Nanobody variants against a DUF952-domain protein

The starting design was a 125-residue nanobody (VHH) that sat against a DUF952-domain-containing protein from Dothideomycetes, using CDR2, the framework just after it, and CDR3.

Target sequence: MPPTPPPTHLYKILPTAPPSPLPPTLPLSDLDKSDGFIHLSTASQVPGTAARFFADSAELWLLKIRLDAVHGGVDGGEVKWEAVEIEGEVVEFPHLFGGEGLGVGNVEEVVRVERGMGWGGLRVE

Starting nanobody: QVQLQESGGGLVQPGGSLRLSCAASGFTFSDYNISWVRQAPGEGREWVSYIKPKGGPKYYADSVKGRFTIARDNVKNTLYLLMDSLKSDDTAVYYCARLDGGPPRSVVNSENAVWGQGTQVTVSS

Computed backbone of the complex, before any changes:
């Protein structure tokens, strides 16, 4: 169930730098392949996701993506807001199903971020 | 040989609770995504929930989120579905299922999945 109002942007968290320049389609992570969708985060979800799933990474790369570039577009992609239970907490995450994936055509910006004192203090706009 | 066997179904009143079990044998249970799928009379199969290996993230269909909890006991090789706040729409045969390869939700469309024989849940006012 999408938030109201829906965010204008979503983020893909990468543990390694993406190719520069970006290809038409970035390779899927092992997790995305295994689950059958691309894991995305809202700006507010990025710090918690980084702390929980990328704690050992000293730096991460955020792919900033317009929601309207991946949801309901001509490539058939759809963002679904799905409940995921992790350690007893249920959170609604945006998952990108179908379409052509992420790449030069829909990634607006690549932002490198550093863990510093911990991912929990990261601010994402 | 790989086997899955469901139990715990029965007749309950709306608002009631049940716990379903799925006993697994013939494979390394803790290494697999395992799903619950249900089929109501005259309807197709509906994915309900899955749990990732070991005890990782748990995923829920919108129709059951907040009411159902999936769990696994990797020592006893048993999958559970704890169902609370049951409604008449939850009436169905419930199956546990394992799909080798591919996204766990694809189990509903796969002829290559391993299925149990199912257990009937009936919610009647």
């Amino acid at each position: 169930m999408p938030p109201t109002p829906p965010p204008t942007h979503l983020y893909k968290i990468l543990p390694t730098a993406p190719p520069s320049p970006l290809p038409p389609t970035l390779p899927l992570s092992d997790l995305d392949k295994s689950d059958g969708f691309i894991h995305l985060s809202t700006a507010s979800q990025v710090p918690g996701t980084a702390a929980r799933f990328f704690a050992d990474s000293a730096e991460l790369w955020l792919l900033k993506i317009r929601l309207d570039a991946v949801h309901g577009g001509v490539d058939g992609g759809e963002v679904k807001w799905e409940a995921v239970e992790i350690e007893g907490e249920v959170v609604e995450f945006p998952h990108l199903f179908g379409g052509e994936g992420l790449g030069v055509g829909n990634v607006e910006e690549v932002v490198r971020v550093e863990r510093g004192m911990g991912w929990g203090g990261l601010r994402v706009e | 040989q790989v086997q899955l066997q469901e139990s715990g179904g029965g007749l309950v009143q709306p608002g009631g609770s049940l716990r379903l079990s799925c006993a697994a044998s013939g494979f390394t249970f803790s290494d697999y995504n395992i799903s619950w799928v249900r089929q109501a009379p005259g309807e197709g199969r509906e994915w309900v929930s899955y749990i990732k290996p070991k005890g990782g993230p748990k995923y829920y269909a919108d129709s059951v989120k907040g009411r159902f909890t999936i769990a696994r006991d990797n020592v006893k090789n048993t999958l559970y579905l704890l169902m609370d706040s049951l409604k008449s729409d939850d009436t169905a045969v419930y199956y546990c299922a394992r799909l080798d390869g591919g996204p766990p939700r694809s189990v509903v469309n796969s002829e290559n999945a391993v299925w149990g024989q199912g257990t009937q849940v009936t919610v009647s006012s």

All structures and binding outcomes here are computer predictions, and none was measured. Residues are numbered sequentially along each chain, not by an antibody scheme, and belong to the nanobody unless marked as the target's.

In CDR2, K52 formed a salt bridge with target D35, P57 rested on target I86, and Y59 lay against target F37, V84 and H95. K58 and framework Y60 both engaged target E85, while framework K65 met target A83 and E92. In CDR3, P103 leaned on target D35 and G36, and R105 paired with target E82. Each mutant was made from, and compared with, the best design so far, called the baseline.

1. The K52->Y mutant was predicted to show far weaker binding than the baseline. Lysine had supplied a positive charge to target D35, and with tyrosine the nanobody could not be placed reliably. A neutral ring cannot form that salt bridge, which probably explains the loss.

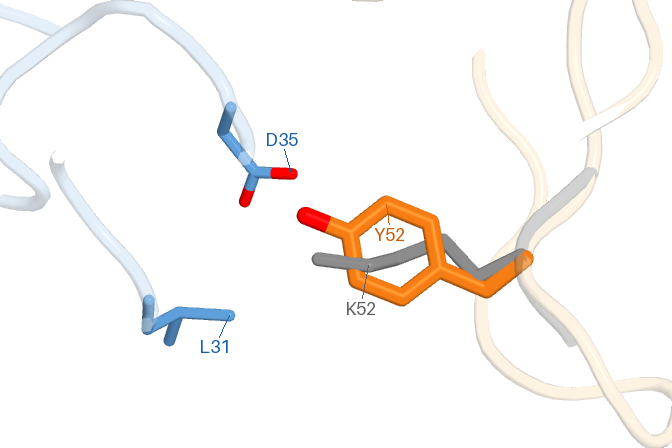
K52->Y near target L31 and D35, with the old side chain in gray, the new one in orange and target residues in blue. Throughout, dashed lines are the polar contacts of just the one model drawn; the description keeps to bonds found in a majority of the models.

2. Y59->N pushed predicted binding sharply downward. The tyrosine ring had covered target F37, V84 and H95, and no convincing complex emerged without it. Asparagine is short and polar, so it was likely unable to fill this largely aromatic and nonpolar patch.

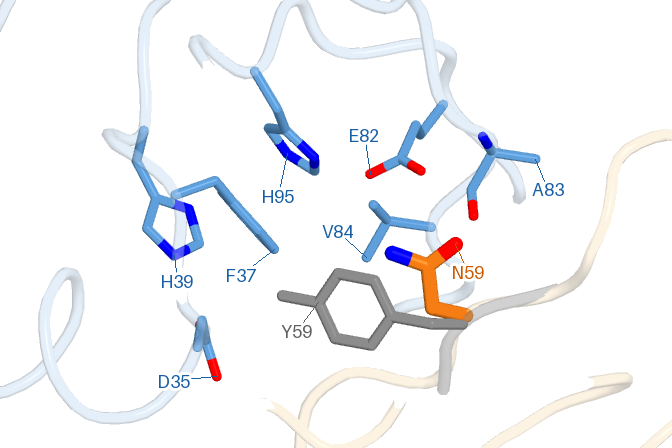
Y59->N among target residues including F37, H39, V84 and H95.

3. For P103->N, the computed verdict on binding was strongly unfavorable. Proline had fitted against target D35 and G36, where a helix gives way to a loop, and the mutant had no well-defined binding position. Proline restricts backbone rotation, so its removal may have loosened CDR3.

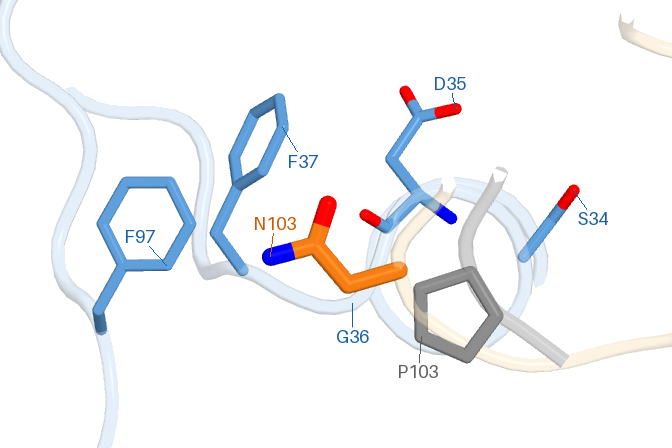
P103->N beside target S34, D35, G36, F37 and F97.

4. In modelled binding, the R105->N mutant fell far short of the baseline. Arginine had reached from CDR3 to the carboxylate of target E82, and with asparagine the docking became uncertain. The new side chain presumably lacked both the length and the charge for that job.

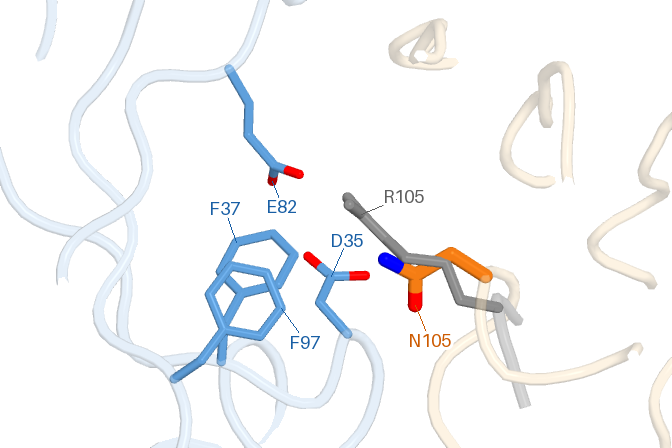
R105->N with target D35, F37, E82 and F97.

5. With P104->A, the prediction was that the nanobody bound better. Proline had only grazed target S34 and D35, whereas alanine made a main-chain hydrogen bond with target S34. Unlike proline, alanine has a backbone NH and room to adjust, either of which could have enabled this bond. Hydrogen bonds also appeared from N33 and K52 to target S34 and from Y50 to target D35, although K65 left target A83 and P103 left target D35. This mutant became the baseline.

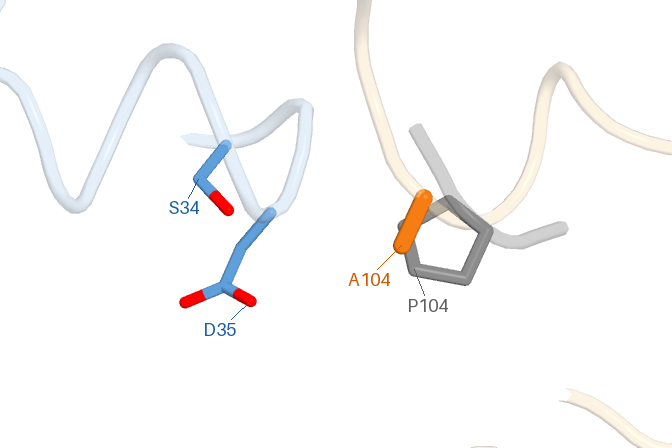
P104->A next to target S34 and D35.

6. The P57->L mutant was expected to bind much more weakly than the baseline, in which this CDR2 proline touched target F53 and I86. Leucine gave no dependable arrangement on the target. Since it too is nonpolar, hydrophobic character alone seemed insufficient here.

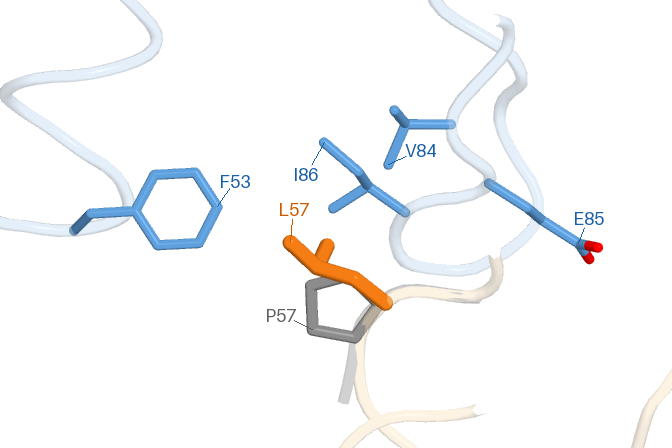
P57->L facing target F53, V84, E85 and I86.

7. N33->Q moved predicted binding upward. In CDR1, asparagine had hydrogen-bonded to target S34, while glutamine, one methylene longer, merely brushed it. The contacts did not explain the gain, but they suggested that this hydrogen bond was dispensable. Q33 was carried forward with A104.

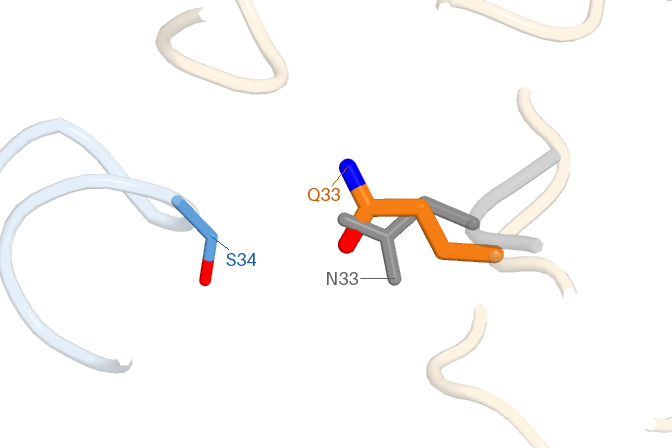
N33->Q alongside target S34.

8. The verdict on Y50->V was a large drop in predicted binding. This CDR2 tyrosine had hydrogen-bonded to target D35, and the valine mutant could not be positioned with confidence. Valine has no hydroxyl and much less reach, a plausible reason for the drop.

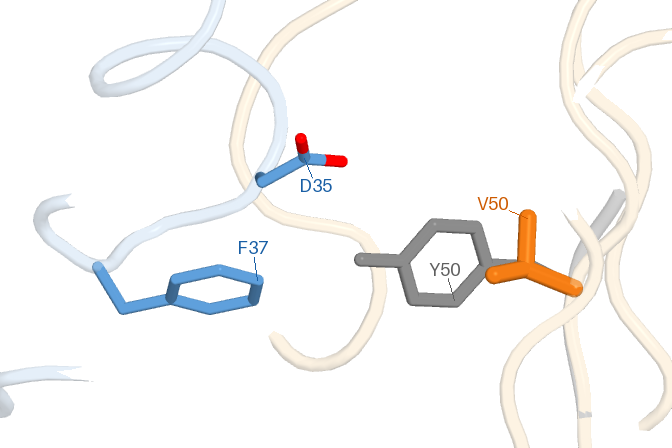
Y50->V near target D35 and F37.

9. The Y50->R mutant greatly underperformed the baseline in computed binding. No credible complex remained once the tyrosine bonded to target D35 was replaced. Arginine can pair with aspartate, but K52 already did so, and another positive charge may have been hard to accommodate nearby.

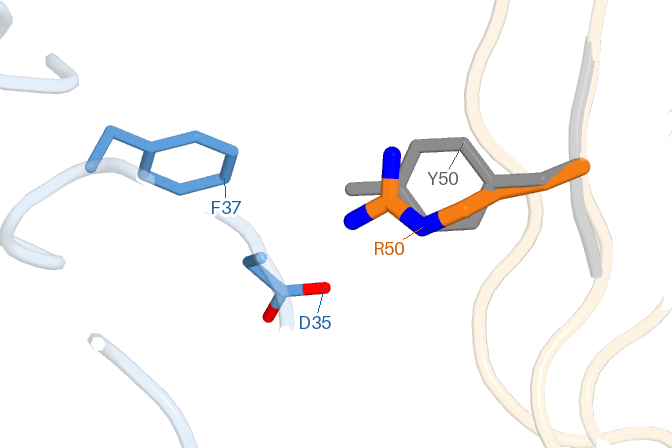
Y50->R with target D35 and F37.

10. As for R105->Y, it was predicted to bind the target far worse. In the baseline, arginine both paired with target E82 and lay against target F97, and tyrosine left the binding mode unresolved. A ring might suit the phenylalanine but cannot replace the charge, so this result and R105->N both pointed to the salt bridge.

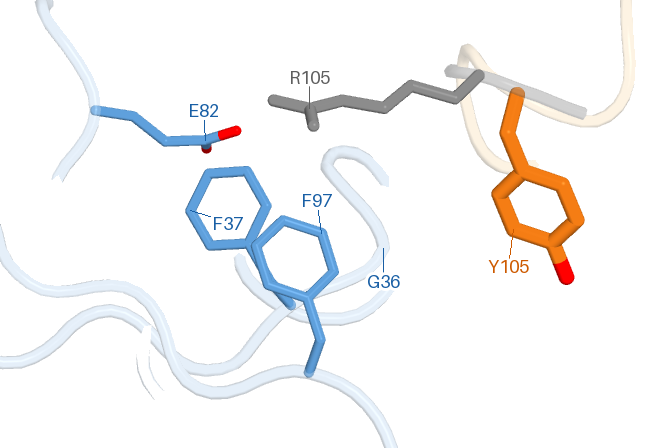
R105->Y amid target G36, F37, E82 and F97.

11. The Y50->K mutant was expected to show much weaker binding than the baseline. Lysine removed the hydroxyl that had bonded to target D35, and no trustworthy placement followed. With valine, arginine and lysine all disfavored, the site appeared to prefer a neutral hydrogen-bond donor held on a rigid ring.

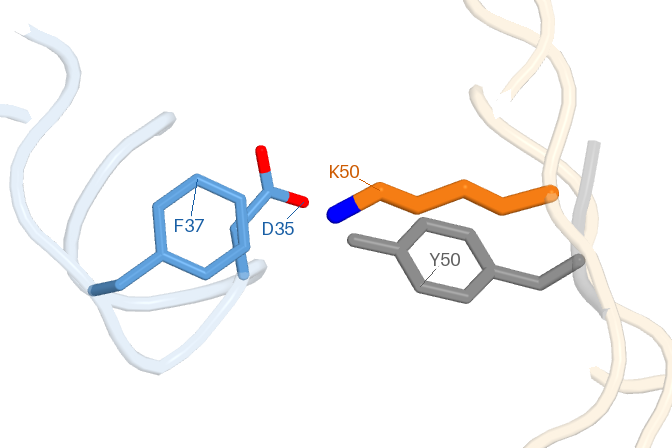
Y50->K beside target D35 and F37.

12. P103->T drove modelled binding steeply downward. Threonine sat against target G36 just as proline had, so the contacts offered no explanation. As with asparagine, the cost may have come from losing proline's restraint on the loop.

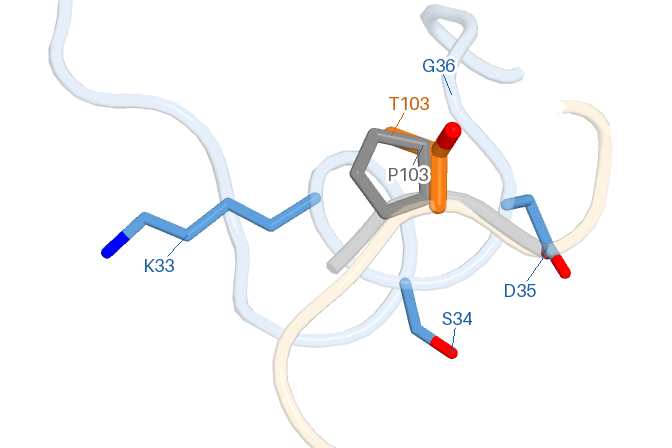
P103->T along target K33, S34, D35 and G36.

13. For Q33->Y, the binding prediction was very unfavorable. Glutamine had made only glancing contact with target S34, yet tyrosine left the nanobody without a clear seat on the target. The ring may have been too bulky for a space that admitted asparagine and glutamine.

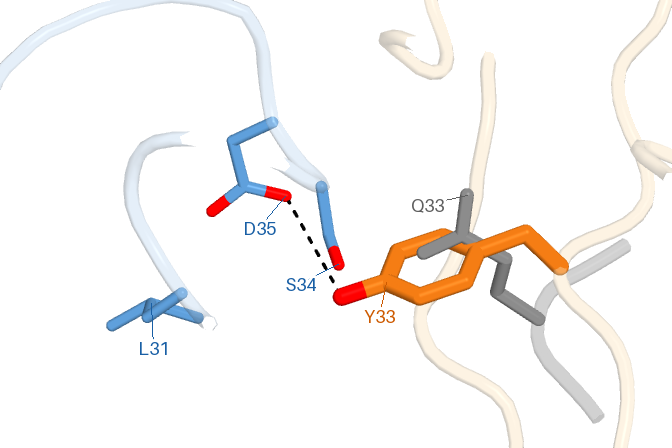
Q33->Y near target L31, S34 and D35.

14. The P57->I mutant's predicted binding roughly paralleled the baseline's. Packing at this position shifted from target I86 to target F53. Q33 gained a hydrogen bond to the backbone of target S34 and G56 a main-chain bond with target E87, while Y59 lost touch with target H95. These changes may have offset one another, and isoleucine, branched nearer the backbone, perhaps fitted where leucine had not. The baseline kept proline.

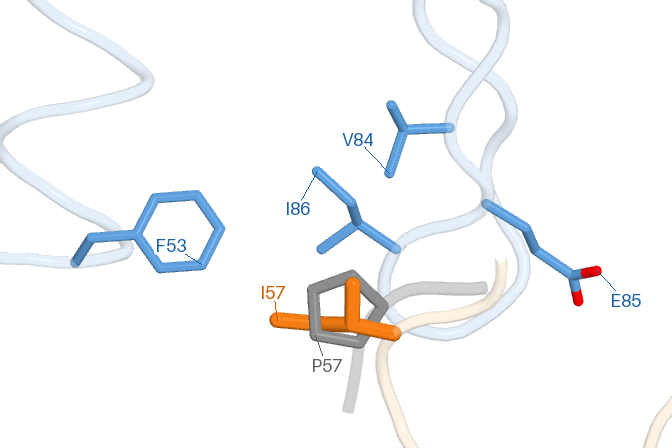
P57->I opposite target F53, V84, E85 and I86.

15. In the case of F29->L, the nanobody was computed to bind better. Neither residue at this CDR1 position kept any lasting contact with the target. Elsewhere, Y59 gained packing with target H39, Y60 formed a main-chain hydrogen bond with target A83, and K65 returned to that same alanine. The effect was presumably indirect, perhaps through repacking within the nanobody. L29 joined the baseline.

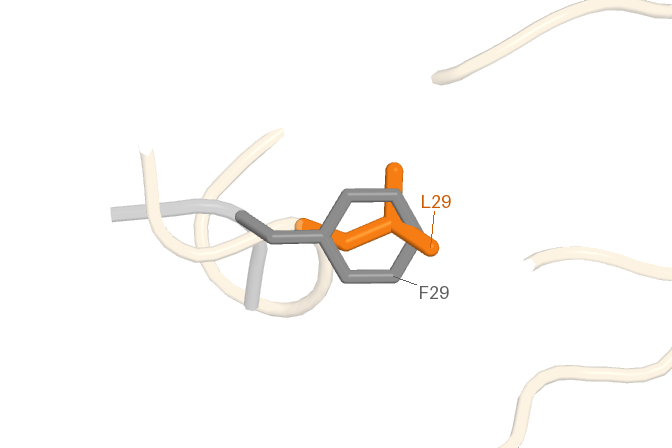
F29->L, with no target residue close enough to be drawn.

16. The P103->N substitution, now made in the updated baseline, was predicted to give far weaker binding. Where proline had nestled against target G36, asparagine only skimmed target K33 through G36. P57 lost target F53, Y59 lost target H39 and H95, and D62 came close to the like-charged target E82. A new hydrogen bond from R105 to the backbone of target D35 apparently could not offset so wide a disturbance.

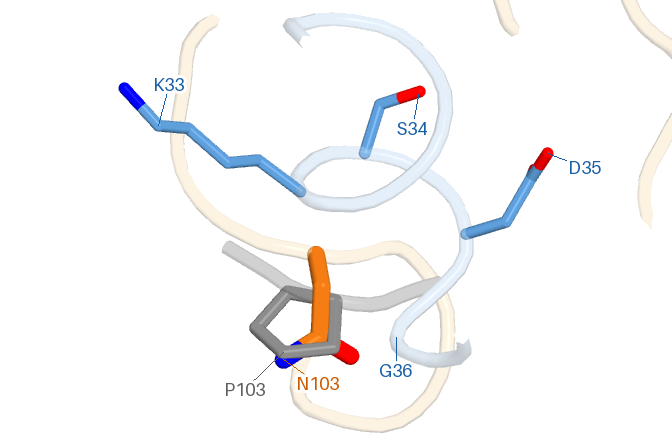
P103->N beside target K33, S34, D35 and G36.

17. K58->H sent expected binding far downward. Lysine had held target E85 through a main-chain hydrogen bond, packing and a salt bridge, and histidine yielded no reliable complex. Histidine could in principle keep the backbone bond, so its shorter, mostly uncharged side chain was the likelier cause.

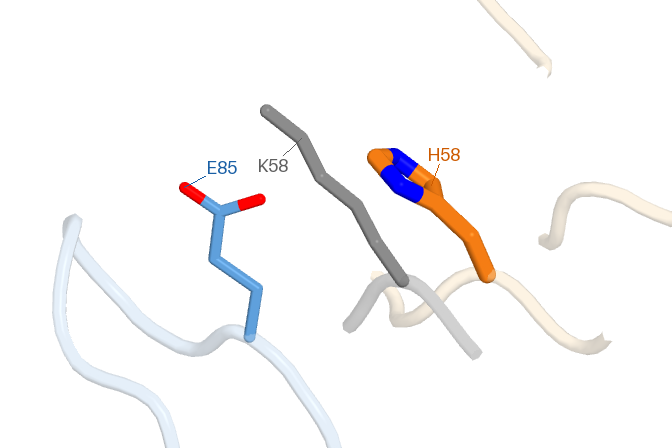
K58->H next to target E85.

18. For Y59->S, the modelled verdict on binding was heavily unfavorable. Tyrosine had by then spanned target F37, H39, V84 and H95, and with serine the nanobody's position was uncertain. As with asparagine, a small polar side chain seemed no substitute for the ring, even though serine also carries a hydroxyl.

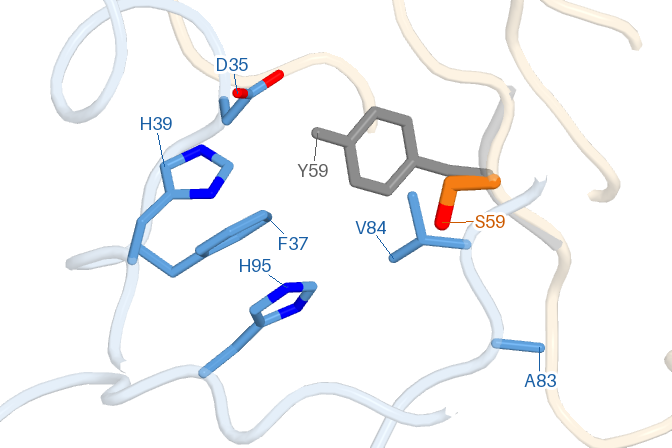
Y59->S among target residues including F37, H39, V84 and H95.

The best design overall was F29->L + N33->Q + P104->A. It was predicted to bind far better than the starting design, and its interface was modelled with confidence.

Final nanobody: QVQLQESGGGLVQPGGSLRLSCAASGFTLSDYQISWVRQAPGEGREWVSYIKPKGGPKYYADSVKGRFTIARDNVKNTLYLLMDSLKSDDTAVYYCARLDGGPARSVVNSENAVWGQGTQVTVSS

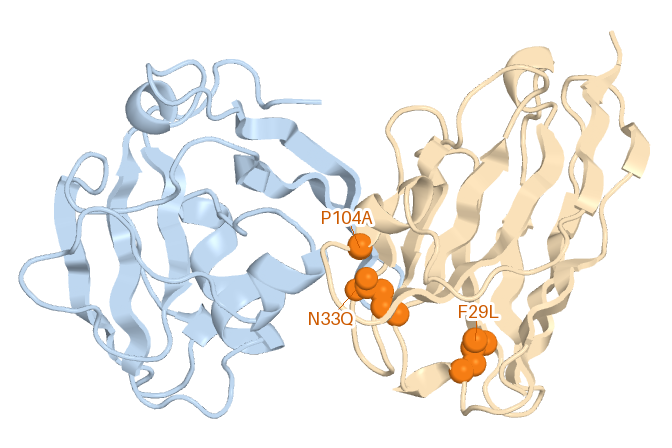
The whole final complex, with the target in pale blue, the nanobody in pale orange and the side chains that differ from the start as orange spheres.

The predictions favored long, positively charged side chains opposite the target's acids: K52 at target D35, K58 at target E85 and R105 at target E82. K65 also paired with target E92, but was never varied. Tyrosine was preferred at position 59, covering target F37, H39, V84 and H95, and at position 50, bonding to target D35. Position 57 accepted proline or isoleucine near target F53 and I86.

In CDR3, the favored combination was proline at 103 against target G36, followed by alanine at 104, whose backbone bonded to target S34. Similar main-chain bonds tied K58 and Y60 to the target strand at E85 and A83. CDR1 did best with leucine at 29 and glutamine at 33, despite little direct contact.

The predictions argued against neutralizing the tested salt bridges, shrinking either tyrosine, adding positive charge at 50, or replacing P103 with a small polar residue. They likewise disfavored leucine at 57 and a bulky ring at 33.